A proline in a loop of the target, an RloB domain-containing protein from Gammaproteobacteria, sits among helices that offer both greasy and charged side chains. The binder facing it is a 112-residue nanobody. All structures and outcomes here come from computer prediction, not measurement, and real binding may differ.

Target: MSKPKRRAGRKSRRVSVTSLLIVGEGVHDRAFLNHMKGLYDDRHNGQTIKVESSDGGSPGNIIRAACKQKEAAYDRRFVLMDGDVEITEKDWSSAKKHGIEIIISNPVCLEGMLLSVLGERAGVDGSQCKAKLKPYLGGPPTNKASYEKSFPKPVLDETDKEEIVKLRALMSNSTQ

Starting nanobody: EVQLVESGGGLVQAGGSLRLSCVASGITVEENALAWYRQPPGNERDWVATIVRKKIVYADSVKGRFTVSRDNAKNTLYLQMNSLEPEDTATYYCWDFSSKIWGQGTLVTVSS

Folding the sequences together gives this model.
């Protein structure tokens, strides 16, 4: 008495729902990451995306925020950090230990990286970068809609800025 | 209120040239991300080009043949189309990314 046990229906091509977590330094990072999520997240690509922000700007705080998200809840975890902060050996070791990858916004910070996407010169520090980026935003930097003015999909698709290339590949699930 | 009005479409022979205009109001062409799209007969709208400040991005199918420019004083976006082919036949639309407003479109027909 043997009845062939029916397998789960998907055999030769595995389509699994993977989960991606990206943690930004603060509310500006979260707003921009959510803008990109709105452009690149496709519910048919086999992935869900969660965007969070940390309470502070230190690398340790950002990594800790990514660790507090249950490991079993996410297949891939990334953090986005400003380029003008020092990442200690302890921070690198902690990220590696927990399988968290680090993306660094260069030059200077998120806003410096975004200025570079537009072909503009970054400020010398974070405050100058924020001031220089402000005219390119359609509203508050804490609102994802503000980034539609100067960072529409065709601009983000075309750029070879490493951080954006990585982020759009992650969010579109195209590296799988 | 944002308005975009395209003009300059018409019938042109293959190999010919045509210049489209998109007059904007309610926004400035200098400060806003604007785009040209086209819809071939019976097909979906295809992206053609985008301009944001000094940055211009083109679809591969039109690179080297089409040029985007603007006149800030007239608040007008232009599409210069050279070396036109029958495959360029479409209704051409202007689009503003911020307000999500389309123009009414202008028809371009390229005959062989």
């Amino acid at each position: 008495m043997s009845k062939p046990k029916r397998r789960a229906g998907r055999k030769s091509r595995r389509v699994s729902v993977t989960s991606l977590l990206i943690v930004g330094e603060g509310v500006h990072d979260r707003a921009f990451l959510n803008h990109m999520k709105g452009l690149y997240d496709d519910r048919h690509n086999g992935q869900t995306i969660k965007v969070e922000s940390s309470d502070g700007g230190s690398p340790g705080n950002i990594i800790r925020a990514a660790c507090k998200q249950k490991e079993a809840a996410y297949d891939r975890r990334f953090v986005l950090m400003d380029g003008d902060v020092e990442i200690t050996e302890k921070d690198w070791s902690s990220a590696k230990k927990h399988g968290i990858e680090i993306i660094i916004s260069n030059p200077v910070c998120l806003e410096g990286m975004l200025l570079s996407v537009l072909g503009e010169r970054a400020g010398v520090d974070g405050s100058q970068c924020k001031a220089k980026l402000k005219p390119y935003l359609g509203g508050p930097p804490t609102n994802k809609a503000s980034y539609e003015k100067s960072f529409p999909k065709p601009v983000l698709d075309e750029t070879d800025k490493e951080e954006i290339v990585k982020l759009r590949a992650l969010m579109s699930n195209s590296t799988q | 209120e944002v308005q975009l009005v395209e003009s300059g479409g018409g019938l042109v022979q293959a190999g010919g040239s045509l210049r489209l205009s998109c007059v904007a109001s309610g926004i400035t062409v200098e400060e806003n991300a604007l785009a040209w799209y086209r819809q071939p007969p019976g097909n979906e709208r295809d992206w053609v080009a985008t301009i944001v400040r000094k940055k211009i991005v083109y679809a591969d199918s039109v690179k080297g043949r089409f040029t985007v420019s603007r006149d800030n004083a007239k608040n007008t976006l232009y599409l210069q189309m050279n070396s036109l082919e029958p495959e360029d036949t479409a209704t051409y639309y202007c689009w503003d990314f911020s307000s999500k407003i389309w123009g009414q479109g202008t028809l371009v027909t390229v005959s062989s």

Numbering runs sequentially along each chain rather than following an antibody scheme. That proline is target P152, and binder A33 and F97 start out against it. Each step makes one or two swaps in the parent sequence, the best design so far, and is compared with it.

Q: Binder V52, in CDR2, rests against target S150. What is the expected binding outcome of V52L?

A: Probably diminished binding. The model cannot place this variant with confidence, so its contacts are unknown. Leucine reaches farther than valine and may not fit the space. V52 stays.

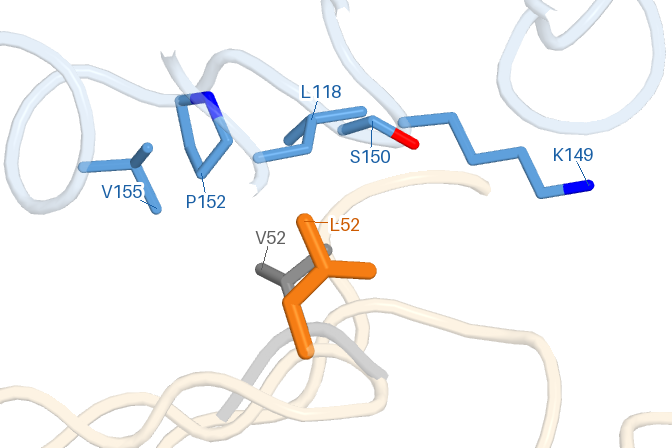
V52L beside target S150 and P152, with the old side chain gray, the new one orange and target residues blue. Only one of the repeated predictions is pictured each time, with dashes for its possible hydrogen bonds; only those that persist from model to model count as bonds in the text.

Q: Binder R53 in CDR2 lies against target Y136, and F97 in CDR3 covers target P152 and P154. Is R53D with F97H expected to increase affinity?

A: No; a decrease is expected, and the pair is dropped. No reliable complex emerges. Both replacements are smaller and polar, which could leave the target's rings poorly covered, but either swap might be responsible.

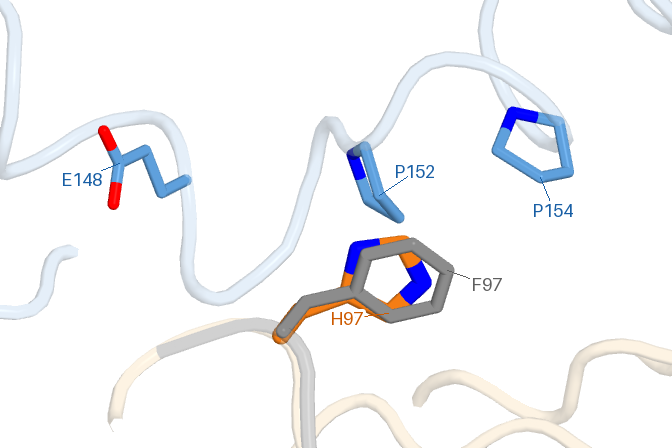
F97H, laid onto the earlier design's pose, near target E148, P152 and P154.

Q: Binder V29 in CDR1 has no lasting contact with the target, while R53 leans on target Y136. Is the variant with V29I and R53F predicted to bind less well than the parent sequence?

A: No, it is predicted to bind better, and both swaps are carried forward. F53 also sits against Y136, while I29 stays clear of the target. Contact between two aromatic rings is a plausible reason, though neither swap is tested alone.

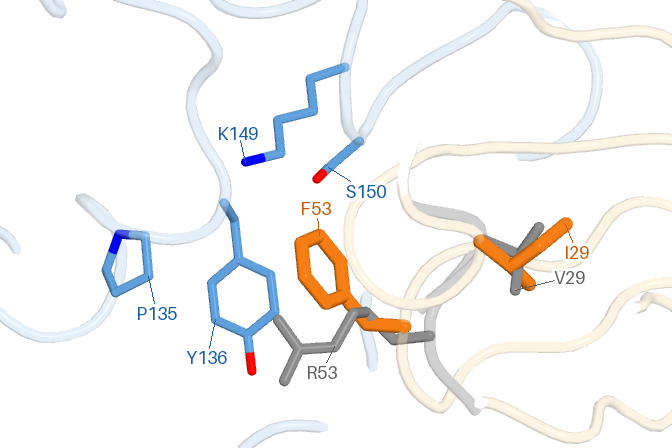
R53F and V29I, with target P135, Y136, K149 and S150.

Q: Binder A33 in CDR1 touches target P152, and Y58 in CDR2 only grazes target E158. What is the expected binding outcome of A33F with Y58E?

A: Probably greatly diminished binding, so neither is kept. The binder's placement becomes uncertain. A phenyl ring may be too large where a methyl group meets the proline, and the new glutamate could repel E158.

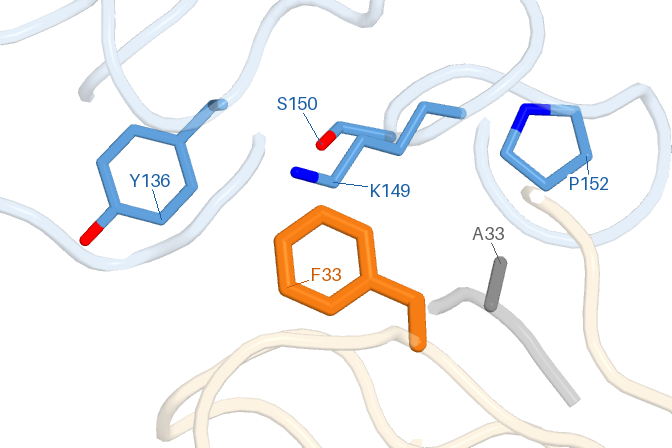
A33F near target K149, S150 and P152.

Q: Binder F97 spans target P152 and P154. Is F97L expected to increase affinity?

A: No; a decrease is expected, and F97 stays. There is no trustworthy pose to inspect. Leucine is also hydrophobic, so greasiness alone seems insufficient. Prolines often nestle against a flat aromatic face, which leucine lacks.

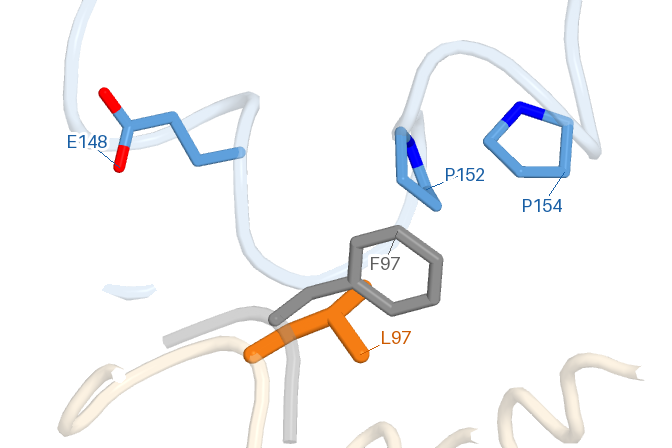
F97L near target P152 and P154.

Q: In CDR2, binder K54 brushes target E120 and V57 rests on target E158. Is the variant with K54H and V57W predicted to bind less well than the parent sequence?

A: Yes, much less well in the prediction, and it is set aside. The model settles on no clear arrangement. Tryptophan may crowd the target helix, and histidine gives up most of the positive charge near E120.

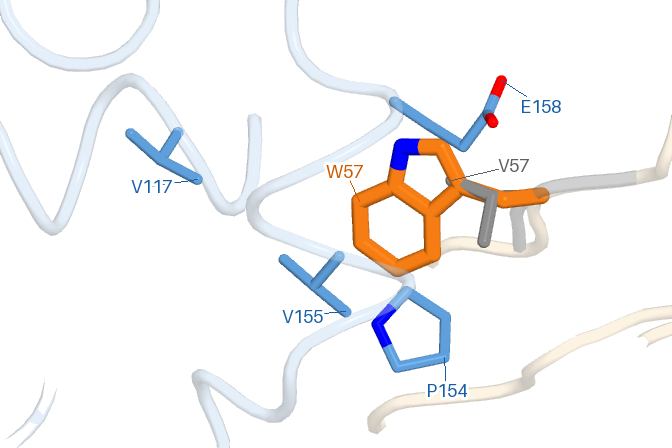
V57W near target P154, V155 and E158.

Q: Binder F53 meets target Y136, and F97 meets both P152 and P154. What is the expected binding outcome of F53R with F97Y?

A: Probably unchanged binding, so the parent sequence stands. R53 lies against Y136 and hydrogen-bonds to it, while Y97 keeps P152 but loses P154. Binder A33 gains a backbone-to-backbone hydrogen bond with target K149. Gains and losses may cancel, so phenylalanine is not clearly the only option at either position.

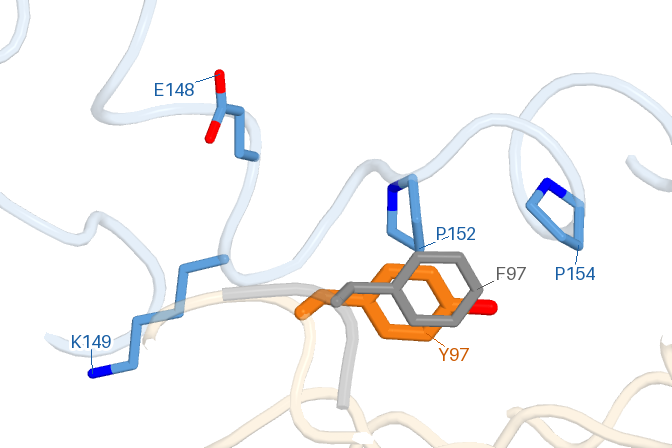
F97Y with target E148, K149, P152 and P154.

Q: In the current parent sequence, binder K55 in CDR2 hydrogen-bonds to the backbone of target V117 and lies along L118. Is K55L expected to increase affinity?

A: Yes, a large increase is expected, and L55 is carried forward. Leucine gives up the hydrogen bond but touches both L118 and V155 of the target, while binder A33 eases off P152. This hydrophobic patch probably suits leucine better than a charged group that is costly to take out of water.

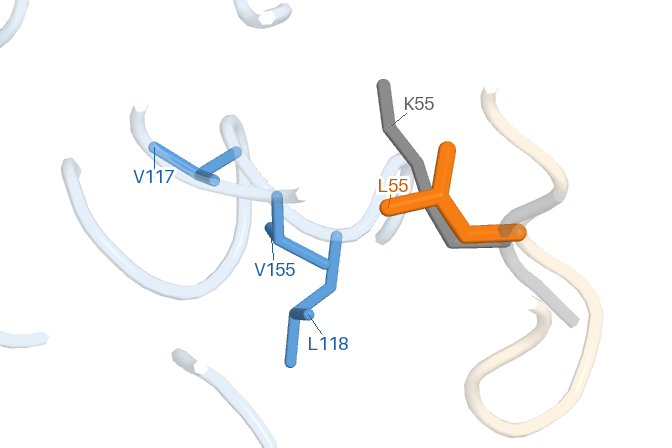
K55L among target V117, L118 and V155.

Q: Binder K54 now forms a salt bridge with target E120, and L55 sits on L118 and V155. Is the variant with K54T and L55V predicted to bind less well than the parent sequence?

A: Yes, far less well by prediction, and both swaps are discarded. T54 trades the salt bridge for a hydrogen bond to the L118 backbone, and the shorter V55 reaches L118 but not V155. Elsewhere, binder A33 and V57 pick up the prolines, while W47 and D60 move away from target E158 and F53 leaves target K149. Lost charge pairing and thinner hydrophobic cover could both contribute.

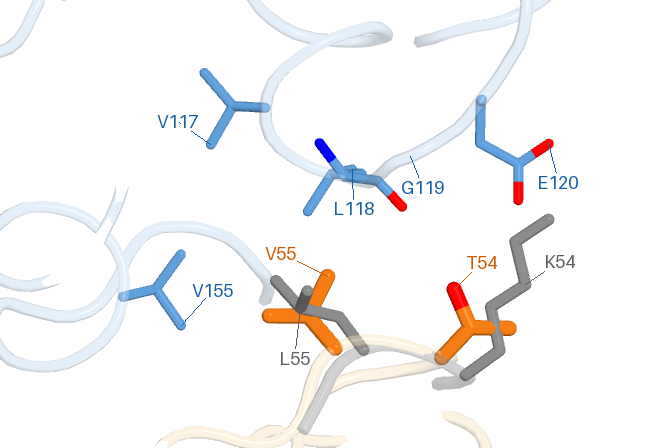
L55V and K54T with target L118, E120 and V155.

Q: Binder A33 now only skims target K149 and P152, and T50 in CDR2 hardly reaches P154 and V155. What is the expected binding outcome of A33T with T50L?

A: Probably diminished binding, so the pair is not kept. T33 hydrogen-bonds to the K149 backbone and L50 settles against P154 and V155, yet binder V52 loses P152. The new contacts do not explain the decline, although added bulk may be nudging neighbors out of place.

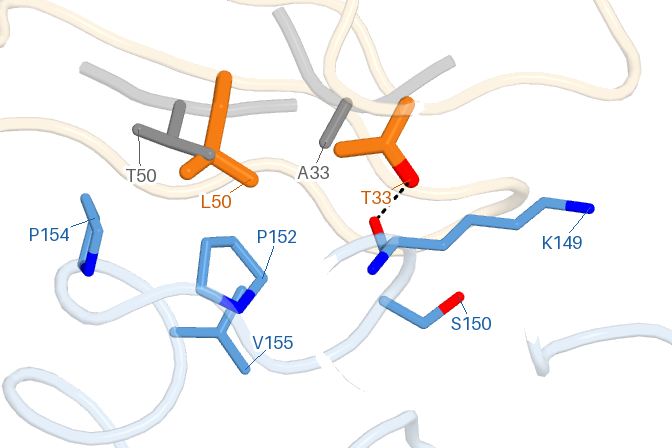
T50L and A33T with target K149, P152, P154 and V155.

Q: Neither binder I56 in CDR2 nor S99 in CDR3 touches the target consistently. Is I56K with S99N expected to increase affinity?

A: Yes, an increase is expected, and both join the parent sequence. Neither new side chain holds a contact either, though binder A33 returns to target P152. The effect may be indirect, perhaps through loop shape, and cannot be assigned to one swap.

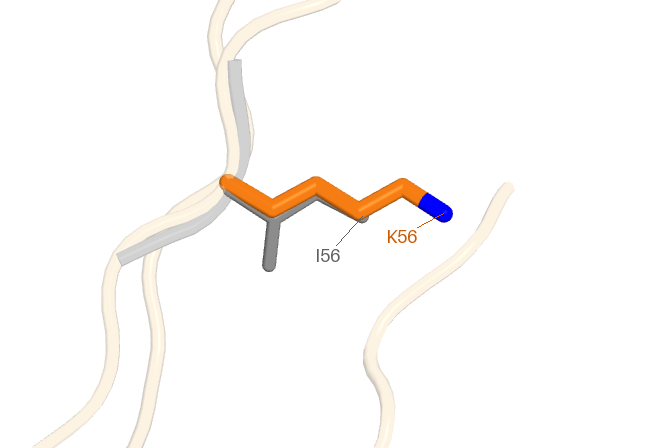
I56K, with no target residue close enough to be drawn.

Q: Binder E30 in CDR1 makes no regular contact, and Y58 just brushes target E158. Is the variant with E30K and Y58F predicted to bind less well than the parent sequence?

A: No, it is predicted to bind about as well, and the parent sequence is retained. K30 remains off the target, and F58 grazes E158 as the tyrosine did. Neither this charge nor the hydroxyl appears to matter much.

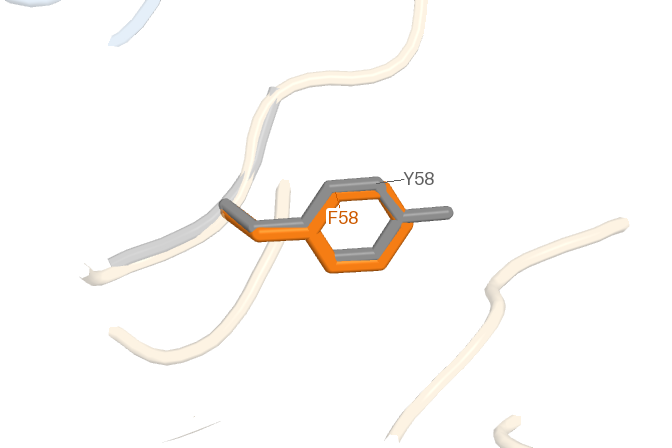
Y58F, with no target residue near enough to be shown.

Q: Binder F97 still lies across target P152 and P154. What is the expected binding outcome of F97I?

A: Probably greatly diminished binding, and F97 stays. I97 touches P152 but misses P154, and binder A33 and V52 both lose P152. As with leucine, an aliphatic side chain seems a poor substitute for the ring, which may also help seat neighboring residues.

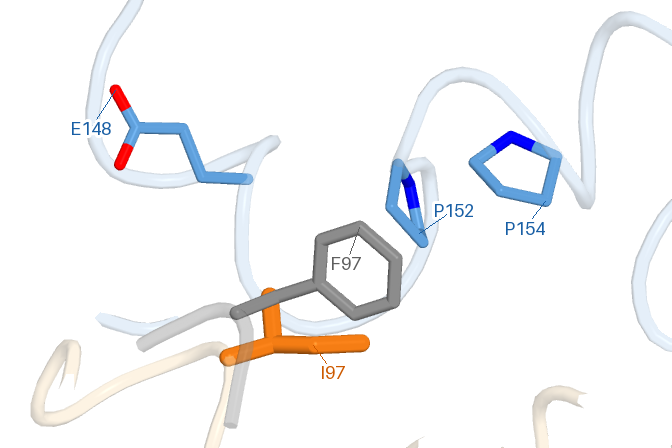
F97I near target E148, P152 and P154.

Q: Binder F53 contacts target Y136 and K149, and F97 covers the two prolines. Is F53L with F97D expected to increase affinity?

A: No; a large decrease is expected, and neither is kept. L53 keeps Y136 but exchanges K149 for L118. D97 touches P152, loses P154 and brings a negative charge close to target E148, while binder V52 slips off P152. Repulsion and the missing ring at 97 are likely causes, but L53 may share the blame.

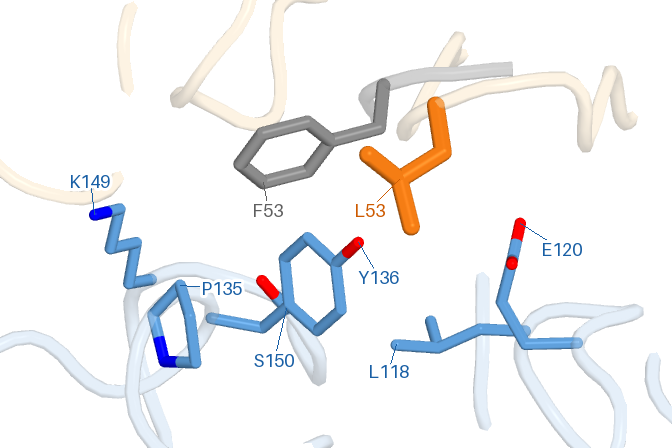
F53L with target L118, Y136 and K149.

Q: Binder L55 rests on target L118 and V155, and Y58 scarcely meets E158. Is the variant with L55W and Y58L predicted to bind less well than the parent sequence?

A: Yes, much weaker binding is predicted, and the parent sequence stands. The model offers no dependable pose. Tryptophan may overfill the patch that leucine fits, though losing the ring at 58 could also matter.

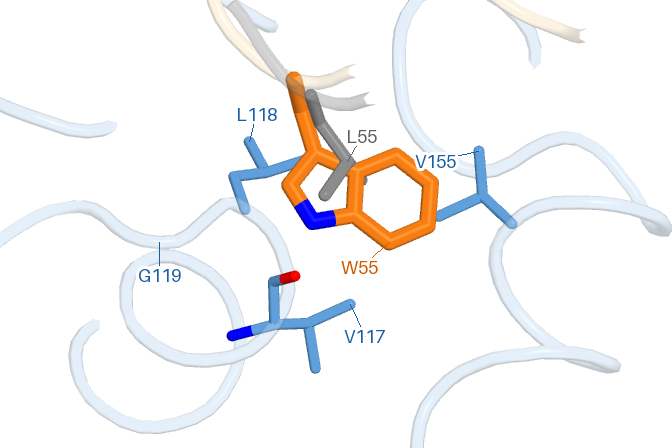
L55W near target V117, L118 and V155.

The best design overall carries V29I, R53F, K55L, I56K and S99N. It is predicted to bind far better than the starting nanobody, and its interface is modelled with confidence.

Final nanobody: EVQLVESGGGLVQAGGSLRLSCVASGITIEENALAWYRQPPGNERDWVATIVFKLKVYADSVKGRFTVSRDNAKNTLYLQMNSLEPEDTATYYCWDFSNKIWGQGTLVTVSS

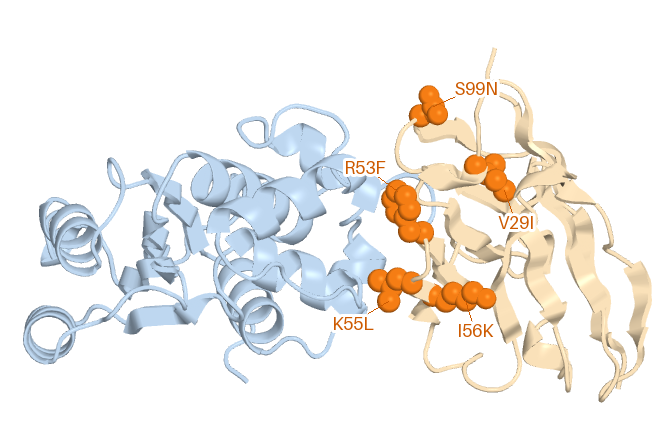
The whole final complex, with the target pale blue, the binder pale orange and side chains that differ from the start as orange spheres.

The predictions favor a binder that covers this target's prolines and hydrophobic patch with closely sized side chains. The best-supported choices are an aromatic ring at binder 97, with phenylalanine spanning target P152 and P154, and leucine at 55, on target L118 and V155. Binder 53 meets target Y136 well as phenylalanine, though arginine may also serve. Small A33 and V52 sit against target P152, while V57 and framework W47 rest on P154 and E158.

Around this core, the model pairs binder lysines with target glutamates: K54 with E120, K100 with E148 and K63 with E158. Of these lysines only K54 is ever swapped, and never alone.

The predictions argue against aliphatic side chains at 97 and against leucine at 52. With less certainty, because the swaps come in pairs, they also disfavor extra bulk at 33, 50 and 57, a smaller or much larger residue at 55, loss of the lysine at 54, and acidic residues at 53, 58 or 97.